Scientist: The target is an acyl carrier protein from Nitrospirillum, a small helical protein that carries acyl chains during fatty acid synthesis; the sequence may be only one domain of it. The binder is a nanobody. Here are the two starting chains.
Target: MDDIPARIRRIVVRQLGVPEDALSNDMSFVDDLGADSLDAMEMVLAFEGEFGCPISDEAIRKMITVRDAASYIAANQ
Starting nanobody: QVQLQESGGGLVQPGGSLRLSCAASGRISSGYLESWFRQAPGKEREFVATATGRAGRTFYADSVQGRFTVSRDNAKNTVYLQMNSLKPEDTAVYYCAIFEKISRRKWEDYWGQGTQVTVSS

The predicted pose of the binder on its target:
């Protein structure tokens, strides 16, 4: 389970359709990748299922990038 | 439909500089990324840098951070990669790519033909 950023990237690629080559870990899901509110909900559910980790509403608001998601998951395994 | 053409490659000595250009023809939507990649002989293509089209943010691979700068001239519809402090390990064919968001969960990618950069004494 050491490859948390890679697993998150895989989910983002699947949920947003962005080519993996185009995805940088510091891109904003909303501002850079065009995610809307449905995309955000679906990604959060996918993260929770993948890592077995509940994600609070406050955490969701701070989870802007792949790096943010990776940091949260690593701290809350 | 977007077509891309790189230019500006060549032979340069270590420590030197080059500026690559990527001219785009065709239409631009608001949801796109402009990226540079490179591929050395016998190696996999690797990410170099990205500029976001609308937000104006830039992202770099660790190996080029601080030495390369990506920028855009909107009037010319051209993206540039300024490469400073070049090293022999920067030798590669450099490609520009545009990733355009077409719809929810659907992106299109467009690639140039590549331009050779050789850093050698």
What does the site look like?

Colleague: It is a mix of grease and negative charge. The target's Leu16, Val18, Pro19, Ala22, Met27, Leu33 and Leu38 offer nonpolar surface, while its Asp21, Asp26, Asp31, Asp32, Asp36 and Asp39 make the surroundings acidic. All of this comes from computation: the structures and binding effects we discuss are model predictions, not laboratory observations.

Scientist: The parent is the starting nanobody. What do R57Y in CDR2 and W107I in CDR3 do to it?

Colleague: The variant scores far below the parent, which stays. In the parent, Arg57 pairs with the target's Asp32, and Trp107 covers Gly17, Val18, Pro19 and Leu33 while hydrogen-bonding to the backbone of Leu16. The variant has no reliable predicted placement, so its new contacts can't be read. One likely factor is that isoleucine has neither the aromatic ring nor the hydrogen-bonding group of tryptophan.

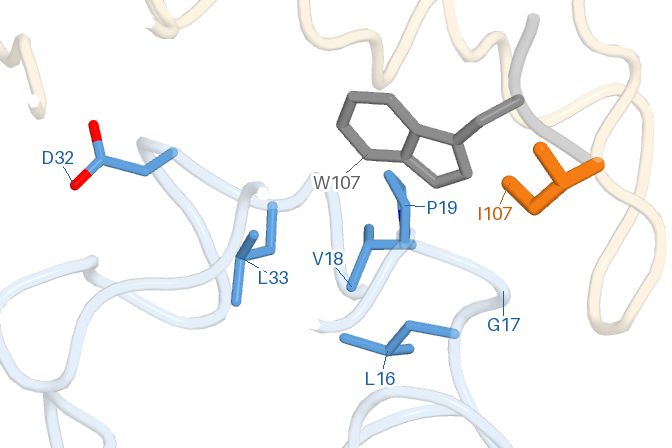
Close-up of W107I, with the old side chain in gray, the new one in orange and target residues including Leu16, Val18, Pro19 and Leu33 in blue. Only one of the repeated predictions is pictured each time, with dashes for its possible hydrogen bonds; the description keeps to bonds found in a majority of the models.

Scientist: And A55P in CDR2 with F99V in CDR3?

Colleague: Predicted affinity decreases sharply, and the parent is kept. Ala55 only grazes the target's Asp31 and Asp32, but Phe99 sits against Pro19, Asp21 and Ala22. Again the model can't place the variant dependably. Valine is smaller and lacks the ring, which may leave that patch poorly covered, though proline's rigidity could matter too.

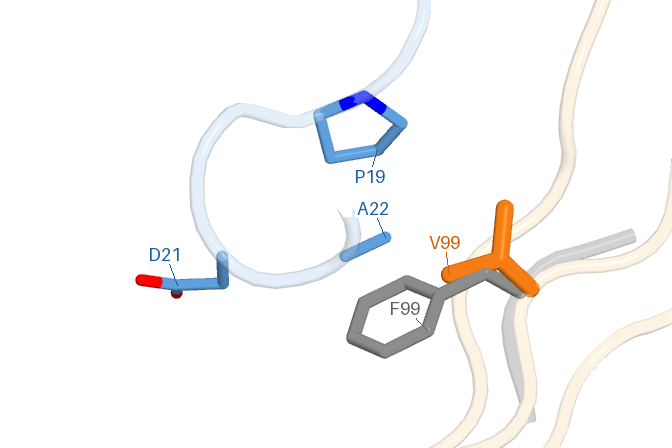
Close-up of F99V, laid onto the earlier design's pose, with target residues Pro19, Asp21 and Ala22.

Scientist: Next come four mutations: T52Q and A55Y in CDR2, F99L and R105N in CDR3.

Colleague: This one scores below the parent, so nothing carries forward. Gln52 still touches Asp32, and Tyr55 now rests on Asp31. Leu99 keeps Pro19 and Ala22 but loses Asp21. Asn105 keeps only Leu16, where Arg105 also reached Gln15 and formed a salt bridge with Glu42. The flat ring lost at 99 may contribute, but the four changes can't be separated.

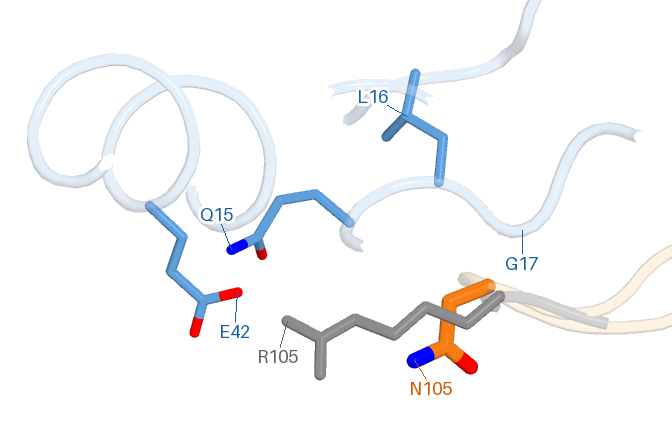
Close-up of R105N, with target residues Gln15, Leu16, Gly17 and Glu42.

Scientist: What about L33V in CDR1 together with F99E, R105H and W107L in CDR3?

Colleague: Far below the parent, which remains in place. Before the change, Leu33 contacts the target's Ala22 and Met27, and the other three hold the contacts already described. With the variant's pose uncertain, none of these can be traced afterwards. Glu99 would put a negative charge where Phe99 met Asp21, a plausible source of repulsion.

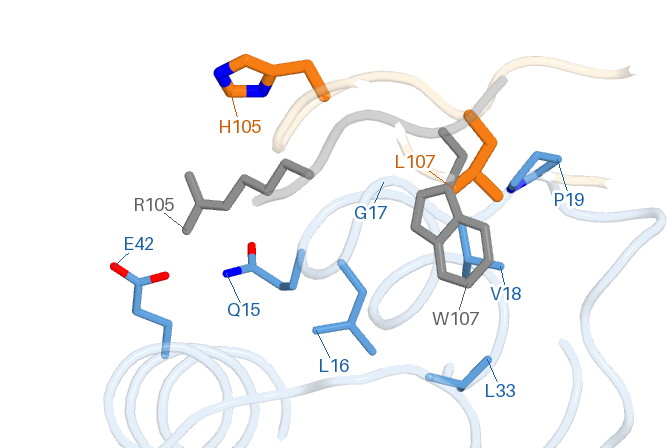
Close-up of W107L and R105H, laid onto the earlier design's pose, with target residues including Leu16, Val18, Pro19, Leu33 and Glu42.

Scientist: Then L33I in CDR1, R57K and F59R in CDR2, and W107L in CDR3?

Colleague: A large predicted loss of affinity; the parent stands. Phe59 is a broad contact in the parent, touching Ser24, Asp26, Met27 and Asp32 on the target. The model offers no dependable pose for the replacement set. Losing two aromatic side chains, at 59 and 107, probably costs nonpolar contact, but L33I and R57K may share the blame.

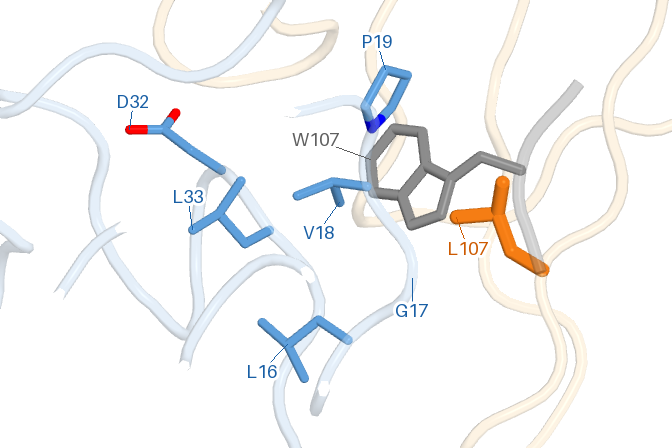
Close-up of W107L, with target residues including Leu16, Val18, Pro19 and Leu33.

Scientist: How does A55S in CDR2 with W107Y in CDR3 fare?

Colleague: It scores level with the parent, so the parent is unchanged. Ser55 gains a hydrogen bond to Asp32. Tyr107 still covers Gly17, Val18 and Pro19, but swaps the hydrogen bond at the Leu16 backbone for one at the Leu33 backbone. Tyrosine's ring and polar group may let it stand in for tryptophan.

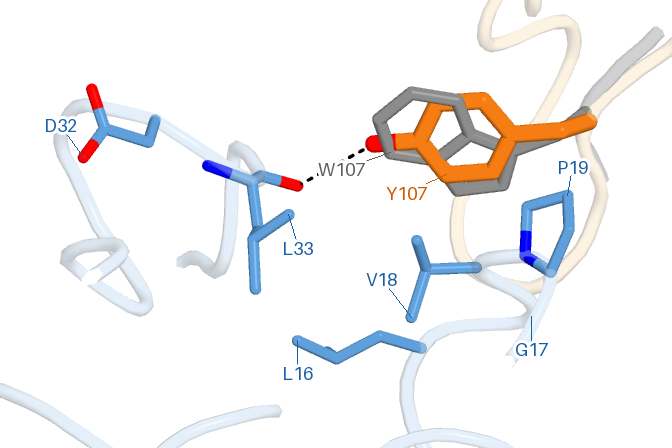
Close-up of W107Y, with target residues including Leu16, Val18, Pro19 and Leu33.

Scientist: Now T50S and R57K in CDR2, with F99Y and R104T in CDR3.

Colleague: The variant lands far below the parent and is dropped. Thr50 touches the target's Met27, and Arg104 lies on Leu38 while pairing with Asp39. The variant's own contacts are too uncertain to interpret. Threonine carries no charge to answer Asp39, which may be part of the problem, but no single mutation can be singled out.

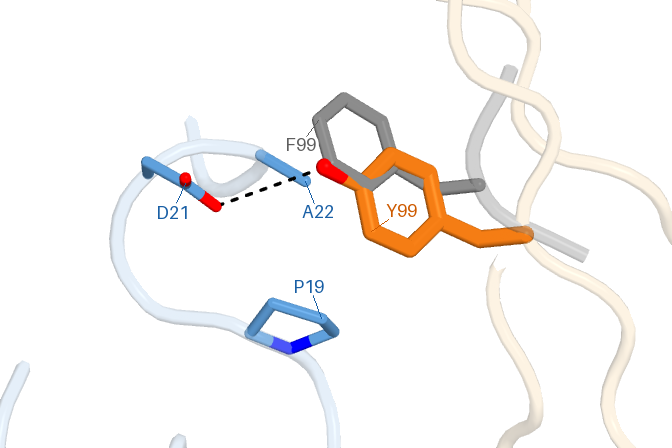
Close-up of F99Y, with target residues Pro19, Asp21 and Ala22.

Scientist: And two glycines, F59G in CDR2 and R105G in CDR3?

Colleague: Predicted affinity decreases by a wide margin, leaving the parent as it was. Phe59's wide contact and Arg105's links to Gln15, Leu16 and Glu42 are both at stake, and the new pose can't be trusted. Glycine has no side chain to replace the ring at 59, a reasonable suspect.

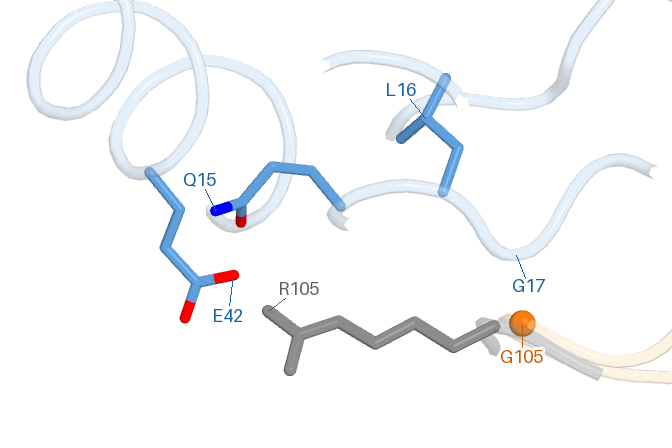
Close-up of R105G, with target residues Gln15, Leu16, Gly17 and Glu42.

Scientist: Two CDR2 mutations next, T52E and F59Y.

Colleague: No real change in score, and the parent is retained. Glu52 still touches Asp32, but both are negatively charged. Tyr59 keeps Asp26, Met27 and Asp32, loses Ser24, and adds a hydrogen bond to Asp32. That new bond may offset the charge clash.

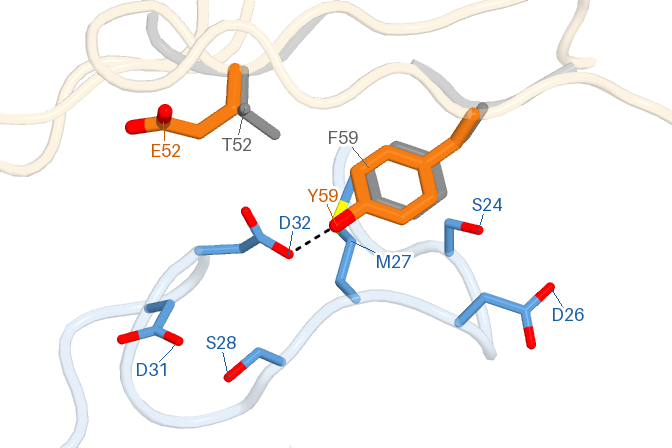
Close-up of F59Y and T52E, with target residues including Ser24, Asp26, Met27 and Asp32.

Scientist: What of R57H in CDR2 with F99V in CDR3?

Colleague: It scores far below the parent, which holds its place. Arg57's salt bridge with Asp32 and Phe99's nonpolar contacts are the features put at risk, and the variant has no trustworthy pose. Valine's smaller, ringless side chain is again a possible cause, but histidine, usually a weaker positive charge than arginine, is another.

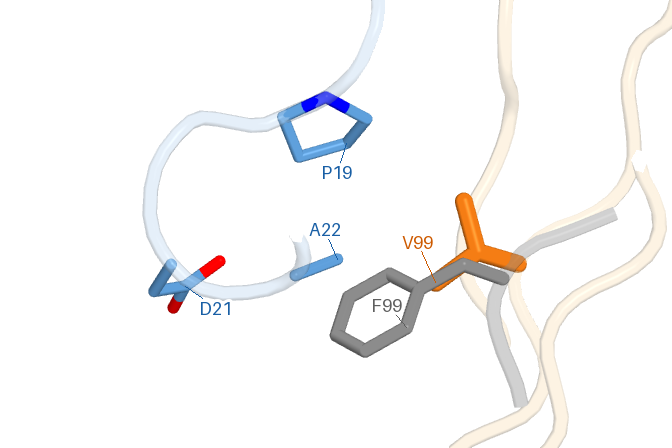
Close-up of F99V, with target residues Pro19, Asp21 and Ala22.

Scientist: Consider G31V in CDR1 with K106R in CDR3.

Colleague: This variant scores above the parent and becomes the new parent, carrying both mutations. Gly31 has no steady contact, whereas Val31 rests on the target's Leu33 and Gly34. Lys106 barely meets Leu16, and Arg106 settles on nothing. Elsewhere, Thr52 gains a hydrogen bond to Asp32 and Phe99 loses Asp21. The added nonpolar contact at 31 is the likeliest help, though the pair isn't tested separately.

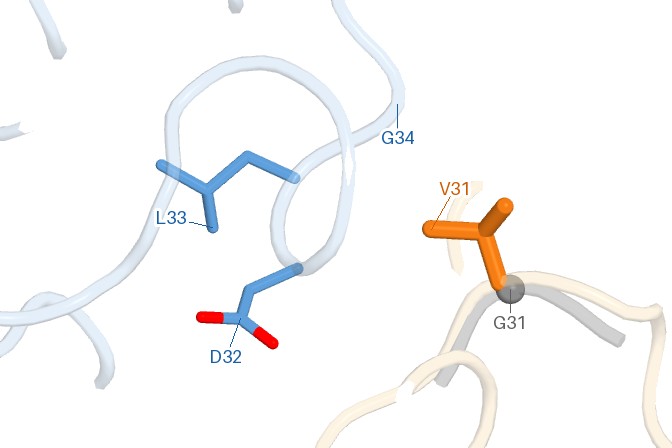
Close-up of G31V, with target residues Asp32, Leu33 and Gly34.

Scientist: On that new parent, what do R54Y in CDR2 and F99Y in CDR3 do?

Colleague: They leave the score about where it was, so neither is adopted. Arg54 makes only marginal contact, while Tyr54 rests on Asp31. Tyr99 keeps Pro19 and Ala22, and adds contact and a hydrogen bond with Asp21. Keeping the ring probably preserves the fit, yet the extra bond brings no predicted gain.

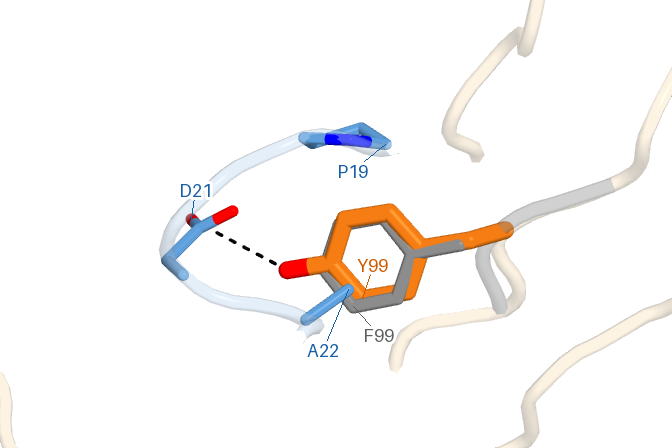
Close-up of F99Y, with target residues Pro19, Asp21 and Ala22.

Scientist: F59Y in CDR2 with R104I in CDR3?

Colleague: Predicted affinity decreases, and the parent stays. Tyr59 keeps the target's Ser24, Asp26 and Met27, and gains contact and a hydrogen bond with Asp32. Ile104, however, only brushes Asp39, where Arg104 had a salt bridge as well as contact with Leu38. Arg57 also loses its hydrogen bond to the Asp26 backbone. The missing positive charge at 104 is the likelier cause.

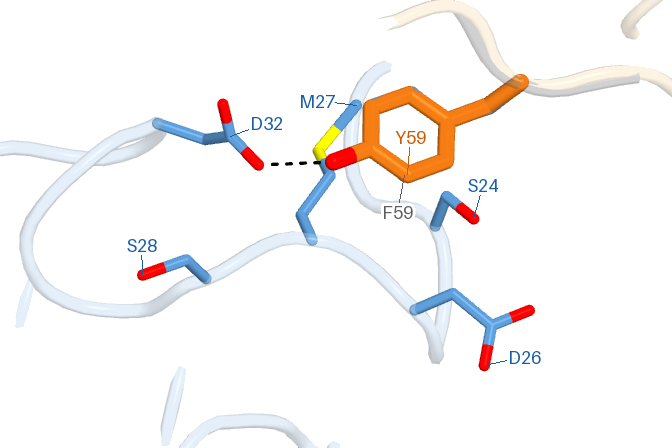
Close-up of F59Y, with target residues including Ser24, Asp26, Met27 and Asp32.

Scientist: Four together: T52A and A55T in CDR2, S103A and R105G in CDR3.

Colleague: The score rises above the parent's, and all four carry forward into a new parent. Ala52 keeps contact with Asp32 but loses the hydrogen bond; Thr55 supplies one to the same residue and touches Asp31. Position 103 has no steady contact either way. Gly105 gives up Arg105's salt bridge and hydrogen bond, and Lys101 loses its bond to the Leu33 backbone. Thr55's polar group may compensate, but the contacts don't settle which mutation helps.

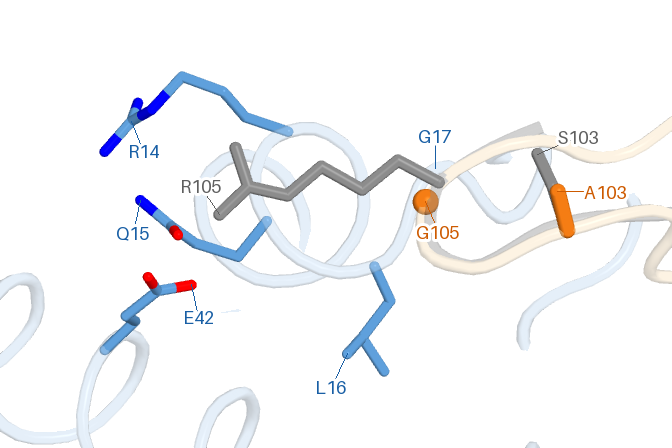
Close-up of R105G and S103A, with target residues including Gln15, Leu16, Gly17 and Glu42.

Scientist: Now L33F in CDR1, R57Y and F59W in CDR2, and R104D in CDR3.

Colleague: A steep drop below the parent, so none is kept. In this parent, Arg104 pairs with Asp36, Asp39 and Glu42, and Arg57 with Asp32. The variant's placement is unreliable. Asp104 would set a negative charge among those acidic residues, so repulsion is a fair inference, with three other mutations also in play.

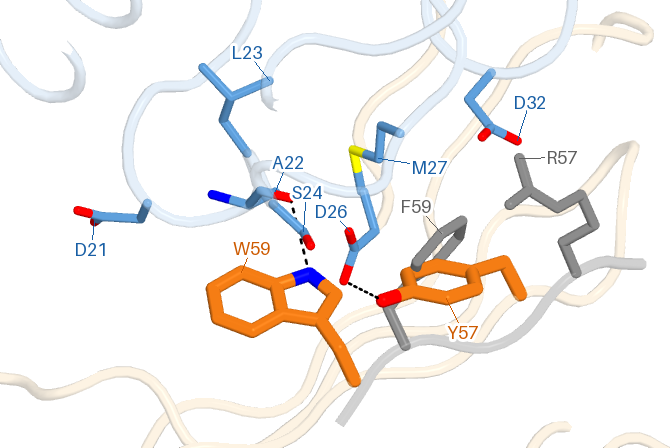
Close-up of F59W and R57Y, with target residues including Asp21, Ala22, Asp26, Met27 and Asp32.

Scientist: And A52S in CDR2 with F99Y in CDR3?

Colleague: Roughly equal to the parent, which is kept. Ser52 adds a hydrogen bond to Asp32, and Tyr99 regains contact with Asp21 while holding Pro19 and Ala22. These small polar additions seem to bring little at a surface already well engaged.

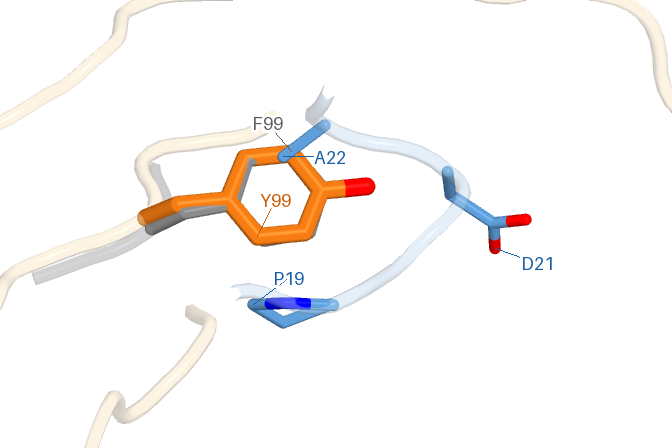
Close-up of F99Y, with target residues Pro19, Asp21 and Ala22.

Scientist: What about E100Q and D109E, both in CDR3?

Colleague: Predicted affinity increases, and both mutations enter the parent. Neither Glu100 nor Gln100 has a steady contact; Asp109 has none, and Glu109 only skims Pro19. The contacts don't explain the gain. Removing a negative charge at 100 may suit an acidic target, but that is a guess.

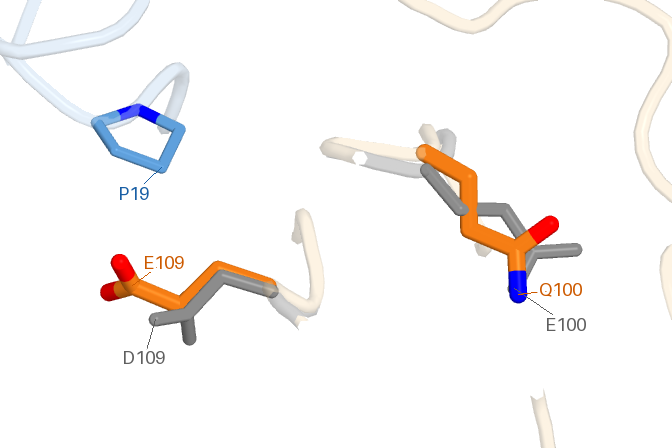
Close-up of D109E and E100Q, with target residue Pro19.

Scientist: So which design is best overall?

Colleague: This latest parent, which scores far above the starting nanobody. It combines G31V, T52A, A55T, E100Q, S103A, R105G, K106R and D109E.
Best design: QVQLQESGGGLVQPGGSLRLSCAASGRISSVYLESWFRQAPGKEREFVATAAGRTGRTFYADSVQGRFTVSRDNAKNTVYLQMNSLKPEDTAVYYCAIFQKIARGRWEEYWGQGTQVTVSS

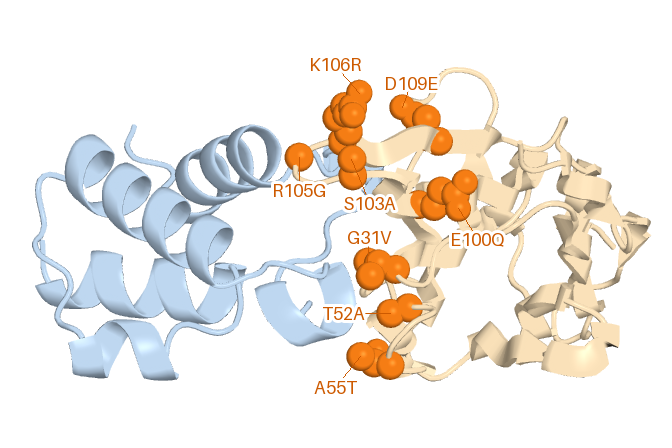
The whole final complex, with the target in pale blue, the binder in pale orange and the side chains that differ from the start as orange spheres.

Scientist: What does this target want from a binder?

Colleague: The predictions favor aromatic side chains at three places. Position 107 suits tryptophan, with tyrosine holding level, while isoleucine and leucine appear only in variants that fall far behind. Position 99 suits phenylalanine or tyrosine; valine, leucine and glutamate all come with losses. At 59, phenylalanine is the safe choice and tyrosine looks tolerable, whereas glycine, arginine and tryptophan sit in poor variants.

Positive charge matters next. Arg104 faces Asp36 and Asp39, and every replacement tried there accompanies a loss. Arg57 answers Asp32, and even lysine fares badly in company, though no variant tests 57 alone. Leu33, set against Ala22 and Met27, is also best left alone on this evidence.

Other positions are more forgiving. Valine at 31 adds nonpolar contact, a small residue at 52 is enough, and threonine at 55 reaches Asp32. Arg105 looks dispensable in the best design, despite its salt bridge in the start. Avoid adding negative charge near the target's acidic residues, and avoid trimming the aromatic contacts. Because most mutations come in groups, treat these as leanings rather than rules.